Mutating a minibinder against an OstA-like protein from Flavobacteriales

The binder covers an exposed strand of the target, a Flavobacteriales OstA-like protein, together with a neighbouring hydrophobic patch. The strand is largely polar and carries several basic side chains.

Target sequence: MKNLKLLSTFLLVLCSHLIFSQQKSNDDTLNFKGDNSKRNLKEKITVFTGNVSLSSKSISFENAEKVIVDEKANEVKIYKPQNFKIIHVEGLSKTGKNPEDVIIYNTKTKIVSI

Starting binder, 75 residues: MEIRFPKNFQYDRFEMMRYLVQELGLEGNAEEVEFTKQADRVYRLRITAEDGKVYEYRLRFDEDDPARVEVERLN

Here is the predicted structure of the unmutated complex.
């Protein structure tokens, strides 16, 4: 019985820390860096090229060939990144096929699709 | 000319583009904005207006004060 009580207490503390962490990270601003950025203001599409990187509370990566930010679709398409890291997101999705070798991050649902 | 970014400005690429377009008097007229690194602290800013007119600037960010940028019209 003693080990069951310790395990239960430990799990509750872990759950509390996870809930706090999730609440604080949700509306993260994505500051992309790259040699070139071109934004269409009517379509609200921005294309970053030239060793594109991101360091954010949700995801990070470096040296992507291209990143397309579609604000209307709430999508960030990341082409051939290096050192892609998932730090704090709401979920992961896999398709089994990725014909463009692209990682998609949805900024509204906070789901990464690989 | 000189553009100064506001106190507590978030220097993300989207806010930088928006603020620069505003300060150059092209807010509401711009259709496309291109921001290109040319050298350390030197960028080209190209703004295409809805009528197709193109405005090009060279931006030189100050080495010591990140809020200060010198802007030169290229065309």
């Amino acid at each position: 019985m003693k080990n069951l009580k310790l395990l239960s207490t430990f799990l509750l503390v872990l759950c509390s820390h996870l809930i706090f962490s999730q609440q604080k990270s949700n509306d993260d601003t994505l500051n992309f860096k790259g040699d070139n950025s071109k934004r269409n203001l009517k379509e609200k599409i921005t294309v970053f090229t030239g060793n594109v990187s991101l360091s954010s509370k949700s995801i990070s990566f470096e040296n992507a060939e291209k990143v397309i930010v579609d604000e209307k679709a709430n999508e960030v398409k990341i082409y051939k990144p290096q050192n892609f890291k998932i730090i704090h997101v709401e979920g992961l999705s896999k398709t089994g096929k990725n014909p463009e070798d692209v990682i998609i991050y949805n900024t509204k649902t906070k789901i990464v699709s690989i | 000319m000189e553009i100064r970014f506001p106190k507590n400005f978030q220097y993300d690429r989207f806010e930088m583009m928006r603020y620069l377009v505003q300060e150059l008097g092209l807010e509401g007229n711009a259709e496309e904005v291109e921001f290109t690194k040319q050298a350390d602290r030197v960028y080209r800013l190209r703004i295409t207006a809805e009528d197709g007119k193109v405005y090009e600037y060279r931006l030189r960010f100050d080495e010591d004060d990140p809020a200060r940028v010198e802007v030169e019209r290229l065309n």

At the start, binder strand 2 (residues 31 to 37) pairs backbone to backbone with target Leu41, Arg39, Ser37 and Asp35. Binder helix 1 presents Arg13, Phe14 and Met17, with Phe14 reaching the patch at target Phe32, Phe48 and Val69.

All structures and changes in binding here are computed predictions, not measurements. Each candidate is made by mutating the template, meaning the best binder so far.

1. Here Arg13Gln + Glu31Ser is examined, and predicted binding is greatly diminished. Gln13 keeps the hydrogen bond to target Ser37 but loses the contacts with target Asn31 and Phe48. Ser31 preserves the backbone pairing with target Leu41. The binder moves, also separating its Asp12 from target Asn31 and its Phe14 from target Val69, which suggests a loosened helix.

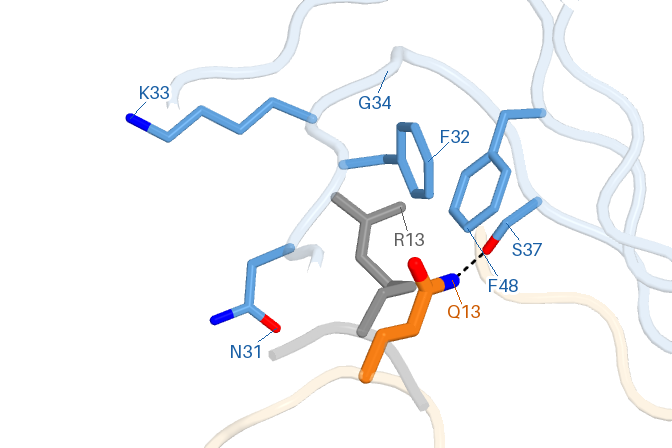
Arg13Gln, with the old side chain in gray, the new in orange, and target residues including Asn31, Ser37 and Phe48 in blue. Only one of the repeated predictions is pictured each time, with dashes for its possible hydrogen bonds; the text counts only contacts that most of the models share.

2. Following Met17Gln + Val33Trp, predicted binding is sharply reduced. In the template, Met17 rests against target Ser37 and Arg39, and Val33 against target Leu41. The candidate cannot be placed reliably, so its contacts are unknown. Tryptophan may be too bulky for the valine's space, but the polar glutamine could also contribute.

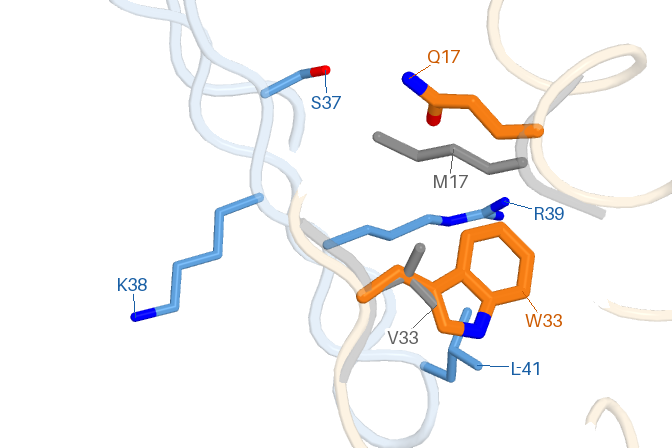
Met17Gln + Val33Trp laid onto the template's pose, beside target Ser37, Arg39 and Leu41.

3. All told, the Glu31Leu + Glu32Asp variant is predicted to bind more weakly. Leu31 keeps its backbone pairing and adds contact with target Lys42. The shorter Asp32 still touches target Lys38 but trades the salt bridge with it for a hydrogen bond to target Asn40, possibly a poor exchange.

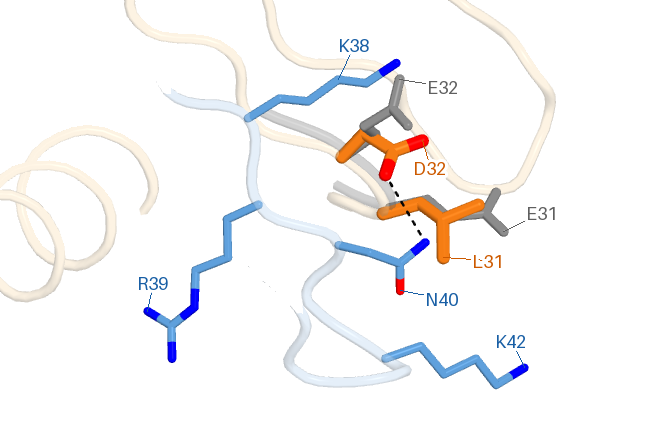
Glu31Leu + Glu32Asp with target Lys38, Asn40 and Lys42.

4. Here the candidate is Arg13Phe + Glu31Tyr + Phe35Leu, and modelled binding falls steeply. Phe13 touches target Ser37, but its ring cannot replace arginine's hydrogen bond there, and the contacts with target Asn31 and Phe48 disappear. Tyr31 and Leu35 maintain the strand pairing in a rearranged complex, where Leu35 meets target Phe20.

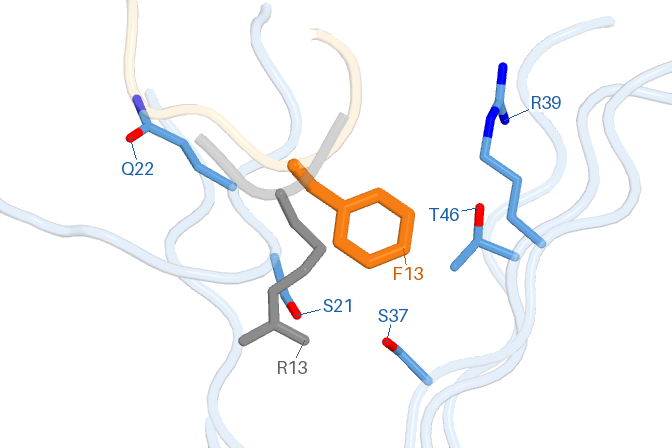
Arg13Phe near target Ser37, Arg39 and Thr46, with the old binder laid onto the new pose.

5. Following Tyr11Phe + Lys37Glu, predicted binding is essentially unaltered, and the template stays. Both positions keep their backbone hydrogen bonds, to target Asn31 and Asp35 respectively. Glu37 puts a negative charge near that aspartate, and binder Glu32 loses its salt bridge to target Lys38. Both changes look unfavorable, so the contacts do not explain the neutral result.

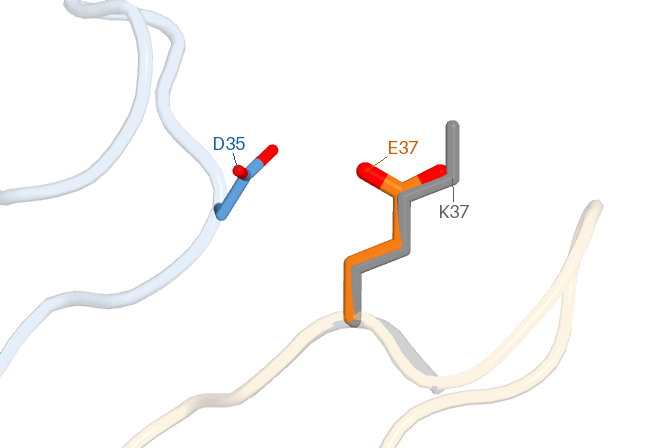
Lys37Glu beside target Asp35, with the old binder laid onto the new pose.

6. Overall, the Glu34Asp + Lys37Ile variant is expected to bind more weakly. Asp34 keeps a hydrogen bond to target Asn36 but no longer lies against it. It gains a salt bridge to target Lys38 as binder Glu32 loses its own, so the charge pair merely moves. Ile37 retains lysine's contacts with target Asp35.

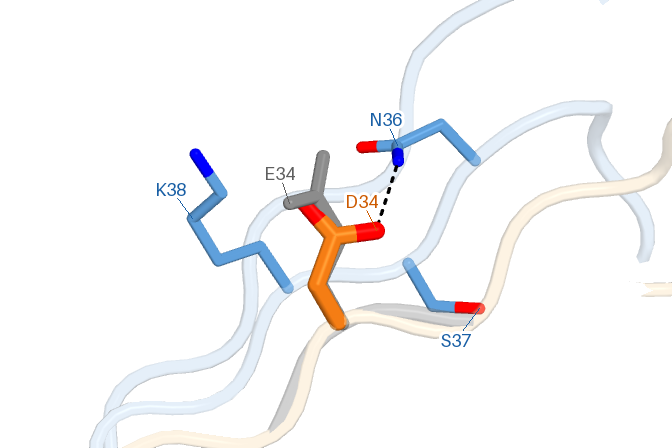
Glu34Asp with target Asn36 and Lys38, the old binder overlaid on the new pose.

7. Here Glu31Arg + Glu34Ala is examined, and computed binding is diminished. Arg31 makes only the existing backbone bond. Ala34 still touches target Lys38 but loses hold of target Asn36, as does binder Thr36 in the displaced complex. Removing acids and adding a base may also suit this basic strand poorly.

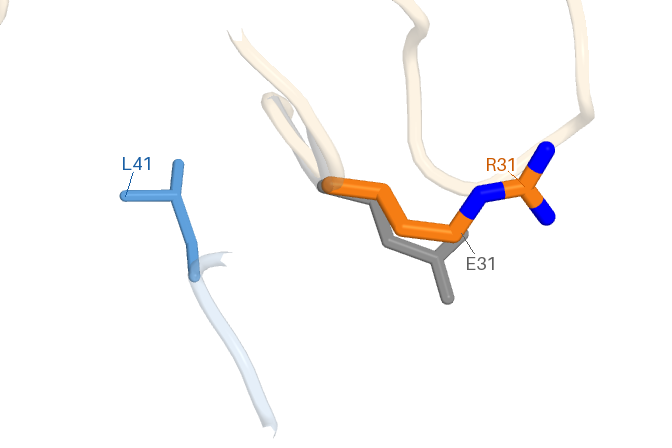
Glu31Arg beside target Leu41, the old binder overlaid on the new pose.

8. Following Met17Tyr + Phe35Ala, predicted binding is reduced. Tyr17 stays against target Arg39 and replaces methionine's close fit against target Ser37 with a hydrogen bond. Ala35 remains paired with that serine but loses a further backbone-mediated bond to it. The binder settles differently, perhaps in response to the redistributed bulk.

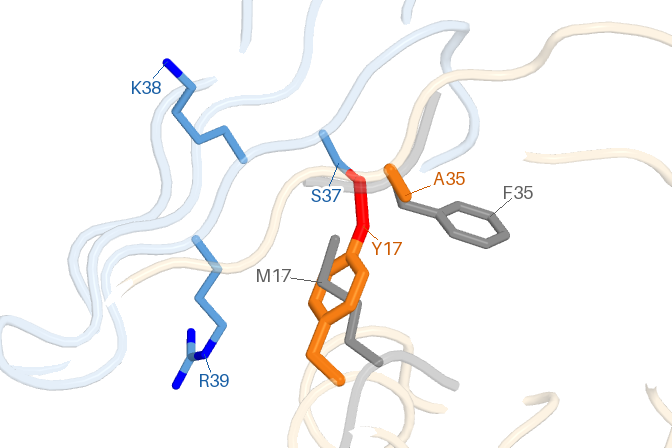
Met17Tyr + Phe35Ala with target Ser37, Lys38 and Arg39.

9. All told, the Arg13Ile + Val33Trp + Glu34Tyr variant is predicted to bind far more weakly. No dependable arrangement emerges, as in the earlier candidate containing Trp33. Crowding is again plausible, but the mutations also replace the residues that hydrogen-bond to target Ser37 and Asn36, so the cause is unresolved.

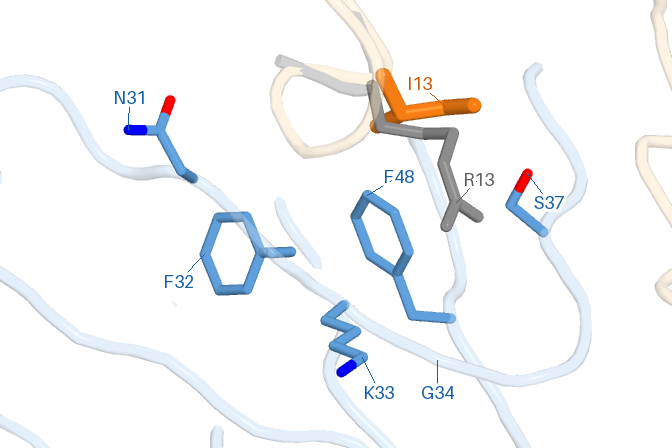
Arg13Ile with target Asn31, Ser37 and Phe48.

10. Here Glu32Gln + Glu34Tyr is examined, and modelled binding is greatly diminished. In the template, both glutamates lie against target Lys38, and Glu34 also bonds to target Asn36. The candidate's placement is too uncertain to give contacts, although losing both negative charges beside the lysine is a reasonable explanation.

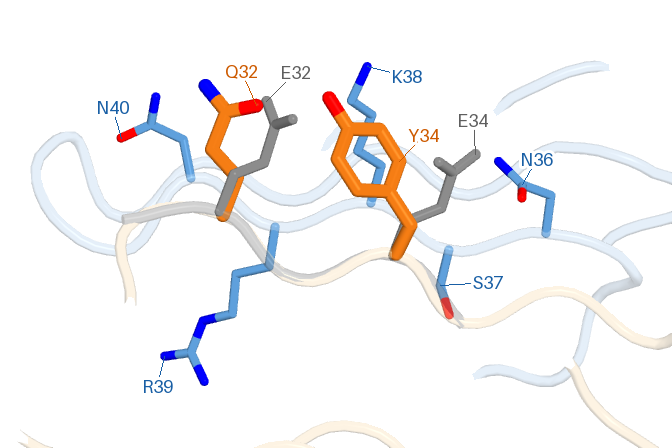
Glu32Gln + Glu34Tyr laid onto the template's pose, near target Asn36, Lys38 and Asn40.

11. Following Phe14Ile + Glu31Ser, predicted binding is enhanced, and this candidate becomes the template. Ile14 keeps contact with target Arg39, Thr46 and Phe48 but not Phe32 or Val69, and binder Asp12 leaves target Asn31. Ser31 preserves the pairing with target Leu41. A smaller hydrophobic residue may seat the helix better, though the contacts alone do not explain the gain.

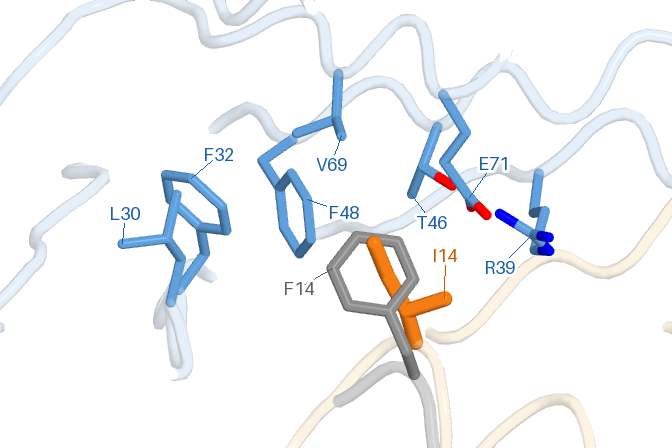
Phe14Ile among target Phe32, Arg39, Thr46, Phe48 and Val69.

12. Overall, the Arg13Gln + Lys53Arg variant is expected to bind more strongly, and both mutations are carried forward. Gln13 gives up arginine's contacts with target Ser37 and Phe48 and keeps the current template's bond to the backbone of target Gly34. It now pairs backbone to backbone with target Phe32 and leans on target Lys33. Binder Asp12 regains target Asn31, and Ile14 reaches target Phe32, while Arg53, in strand 4, makes no lasting contact. Candidate 1 also contains Gln13 and Ser31, so glutamine's value seems to depend on context, most plausibly the adjacent Ile14.

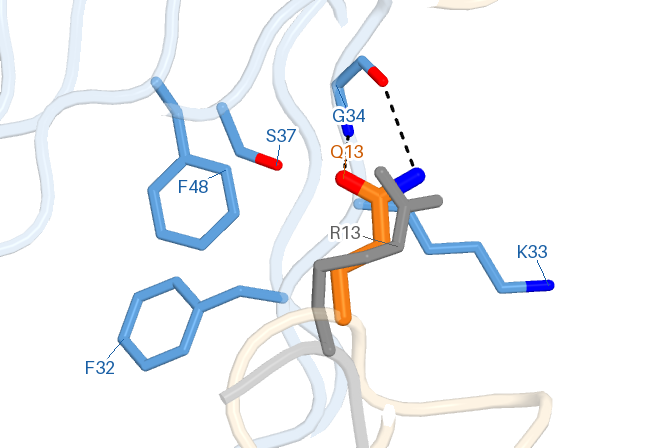
Arg13Gln with target Phe32, Lys33, Gly34, Ser37 and Phe48.

13. Here Phe35Leu + Glu63Pro is examined, and predicted binding is about the same, leaving the template unchanged. Leu35 keeps the backbone pairing with target Ser37, which needs no aromatic ring. Position 63 lies in a loop without persistent target contact. Binder Gln13 gains a hydrogen bond to target Ser37, with no evident net benefit.

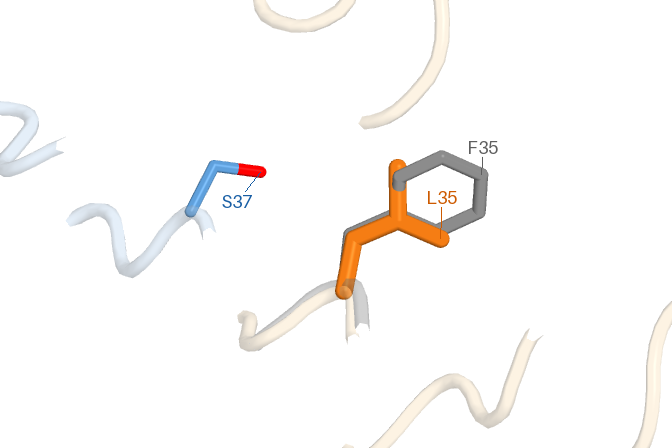
Phe35Leu beside target Ser37.

14. Following Tyr11Trp + Met17Tyr + Phe35Asn, computed binding is sharply reduced. Trp11 gains a backbone hydrogen bond to target Asn31, Tyr17 bonds to target Ser37, and Asn35 stays paired. However, the binder is repositioned: its Asp12 leaves target Asn31, and its Gln13 leaves target Lys33 and holds target Phe32 by its side chain instead of its backbone. These disturbances appear to outweigh the new bonds.

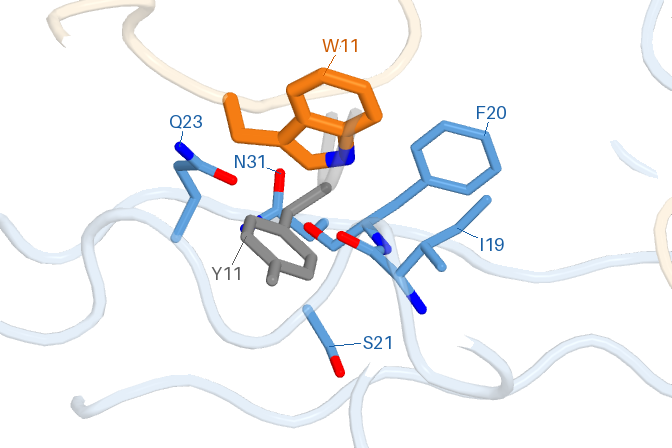
Tyr11Trp near target Ile19, Phe20 and Asn31, with the old binder laid onto the new pose.

15. All told, the Glu32Tyr + Phe35Tyr variant is predicted to bind more weakly. Tyr35 keeps the backbone pairing, while Tyr32 abandons target Lys38 to touch and hydrogen-bond with target Asn40. As in candidate 3, that asparagine seems a poor substitute for the lysine as a partner.

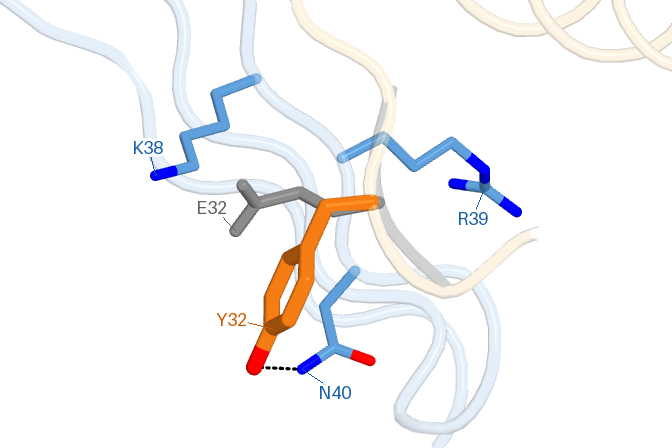
Glu32Tyr with target Lys38, Arg39 and Asn40.

16. Here the candidate is Asp12Asn + Gln13Trp, and modelled binding is greatly diminished. Asn12 only grazes target Leu30 and Asn31. Trp13 spreads across target Lys33, Gly34, Ser37 and Phe48 but loses the hydrogen bonds to the backbone of target Phe32 and Gly34. Broad coverage apparently cannot replace those directional bonds.

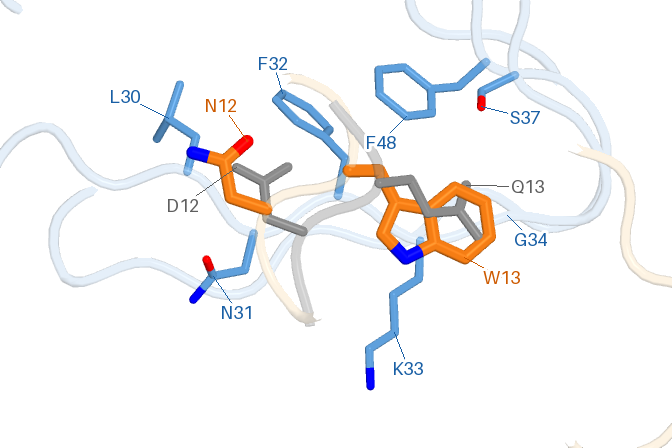
Asp12Asn + Gln13Trp with target Asn31, Phe32, Lys33, Gly34 and Phe48.

17. Following Tyr11Arg + Gly28Glu + Phe35Leu, predicted binding is enhanced, and this candidate becomes the template. In the loop before helix 1, Arg11 lies against target Asn31, which tyrosine only brushes. Glu28, also in a loop, has no stable target contact, and Leu35 keeps its pairing. Since Leu35 also occurs in neutral candidate 13, Arg11 is a plausible contributor, but its effect is not isolated.

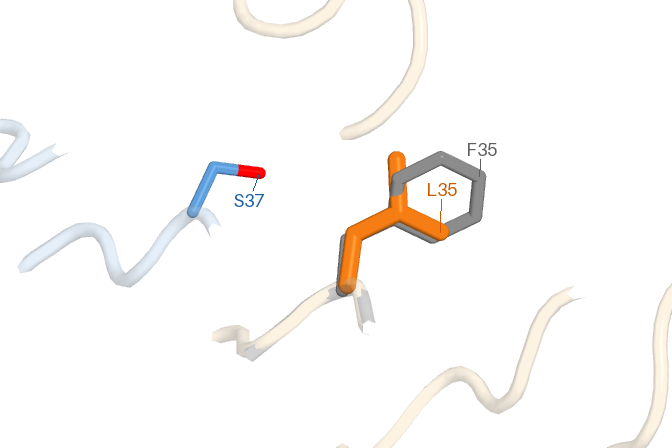
Phe35Leu next to target Ser37.

18. Overall, the Met16Leu + Arg18Leu variant is expected to bind more weakly. Neither helix position holds the target steadily in the template, and Leu18 only skims target Arg39 and Leu41. Yet binder Asp12, Gln13 and Ile14 all lose their interactions with target Phe32, suggesting an indirect effect on how the helix sits.

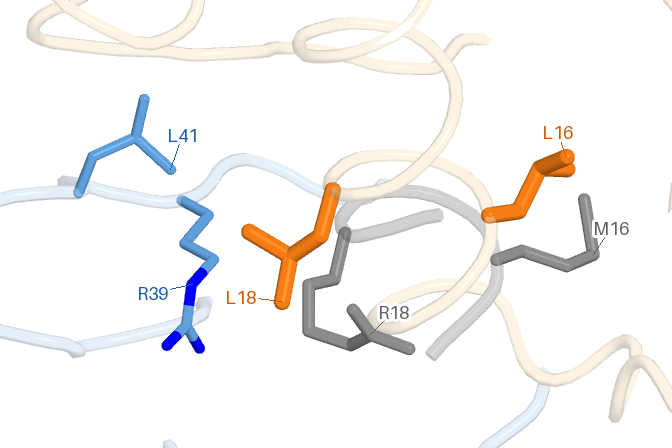
Met16Leu + Arg18Leu with target Arg39 and Leu41.

The best design is candidate 17, which carries Tyr11Arg + Arg13Gln + Phe14Ile + Gly28Glu + Glu31Ser + Phe35Leu + Lys53Arg. It is predicted to bind far better than the starting binder, and its interface is modelled with confidence.

Final binder: MEIRFPKNFQRDQIEMMRYLVQELGLEENASEVELTKQADRVYRLRITAEDGRVYEYRLRFDEDDPARVEVERLN

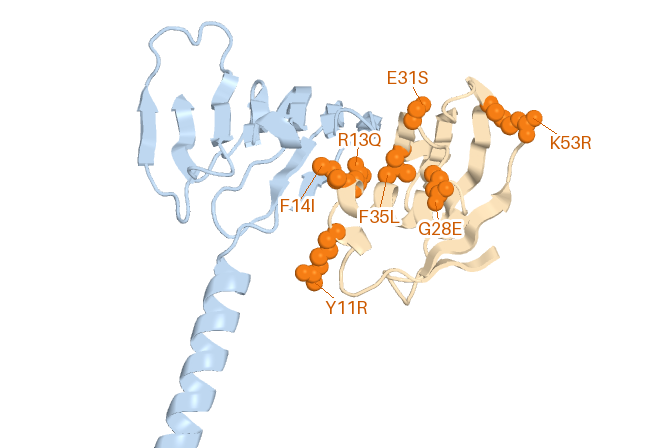
The whole final complex, with the target pale blue, the binder pale orange, and side chains that differ from the start as orange spheres.

For this target, the predictions favor a binder strand whose positions 31, 33, 35 and 37 pair with the backbone of target Leu41, Arg39, Ser37 and Asp35. Serine, valine, leucine and lysine serve there, although many weaker candidates keep the pairing too. Between them, the predictions favor glutamates at 32 and 34 against target Lys38, with binder Glu34 and Thr36 hydrogen-bonding to target Asn36. Every candidate replacing either glutamate fares worse, though candidate 5 suggests the salt bridge itself is not indispensable.

Around helix 1, the predictions favor Arg11 and Asp12 against target Asn31, and a polar Gln13 bonding to target Phe32, Gly34 and Ser37. Glutamine succeeds only in designs that also place a compact, hydrophobic Ile14 on the patch of target Phe32, Phe48 and Val69. A flexible Met17 completes the binder's face against target Ser37 and Arg39.

The predictions disfavor candidates with hydrophobic or aromatic residues at binder position 13, tryptophan at 33, glutamine or tyrosine at 17, shortened or uncharged residues at 32 and 34, or leucines at both 16 and 18. Because every candidate combines mutations, these preferences are inferred from combinations and may change with the neighbouring residues.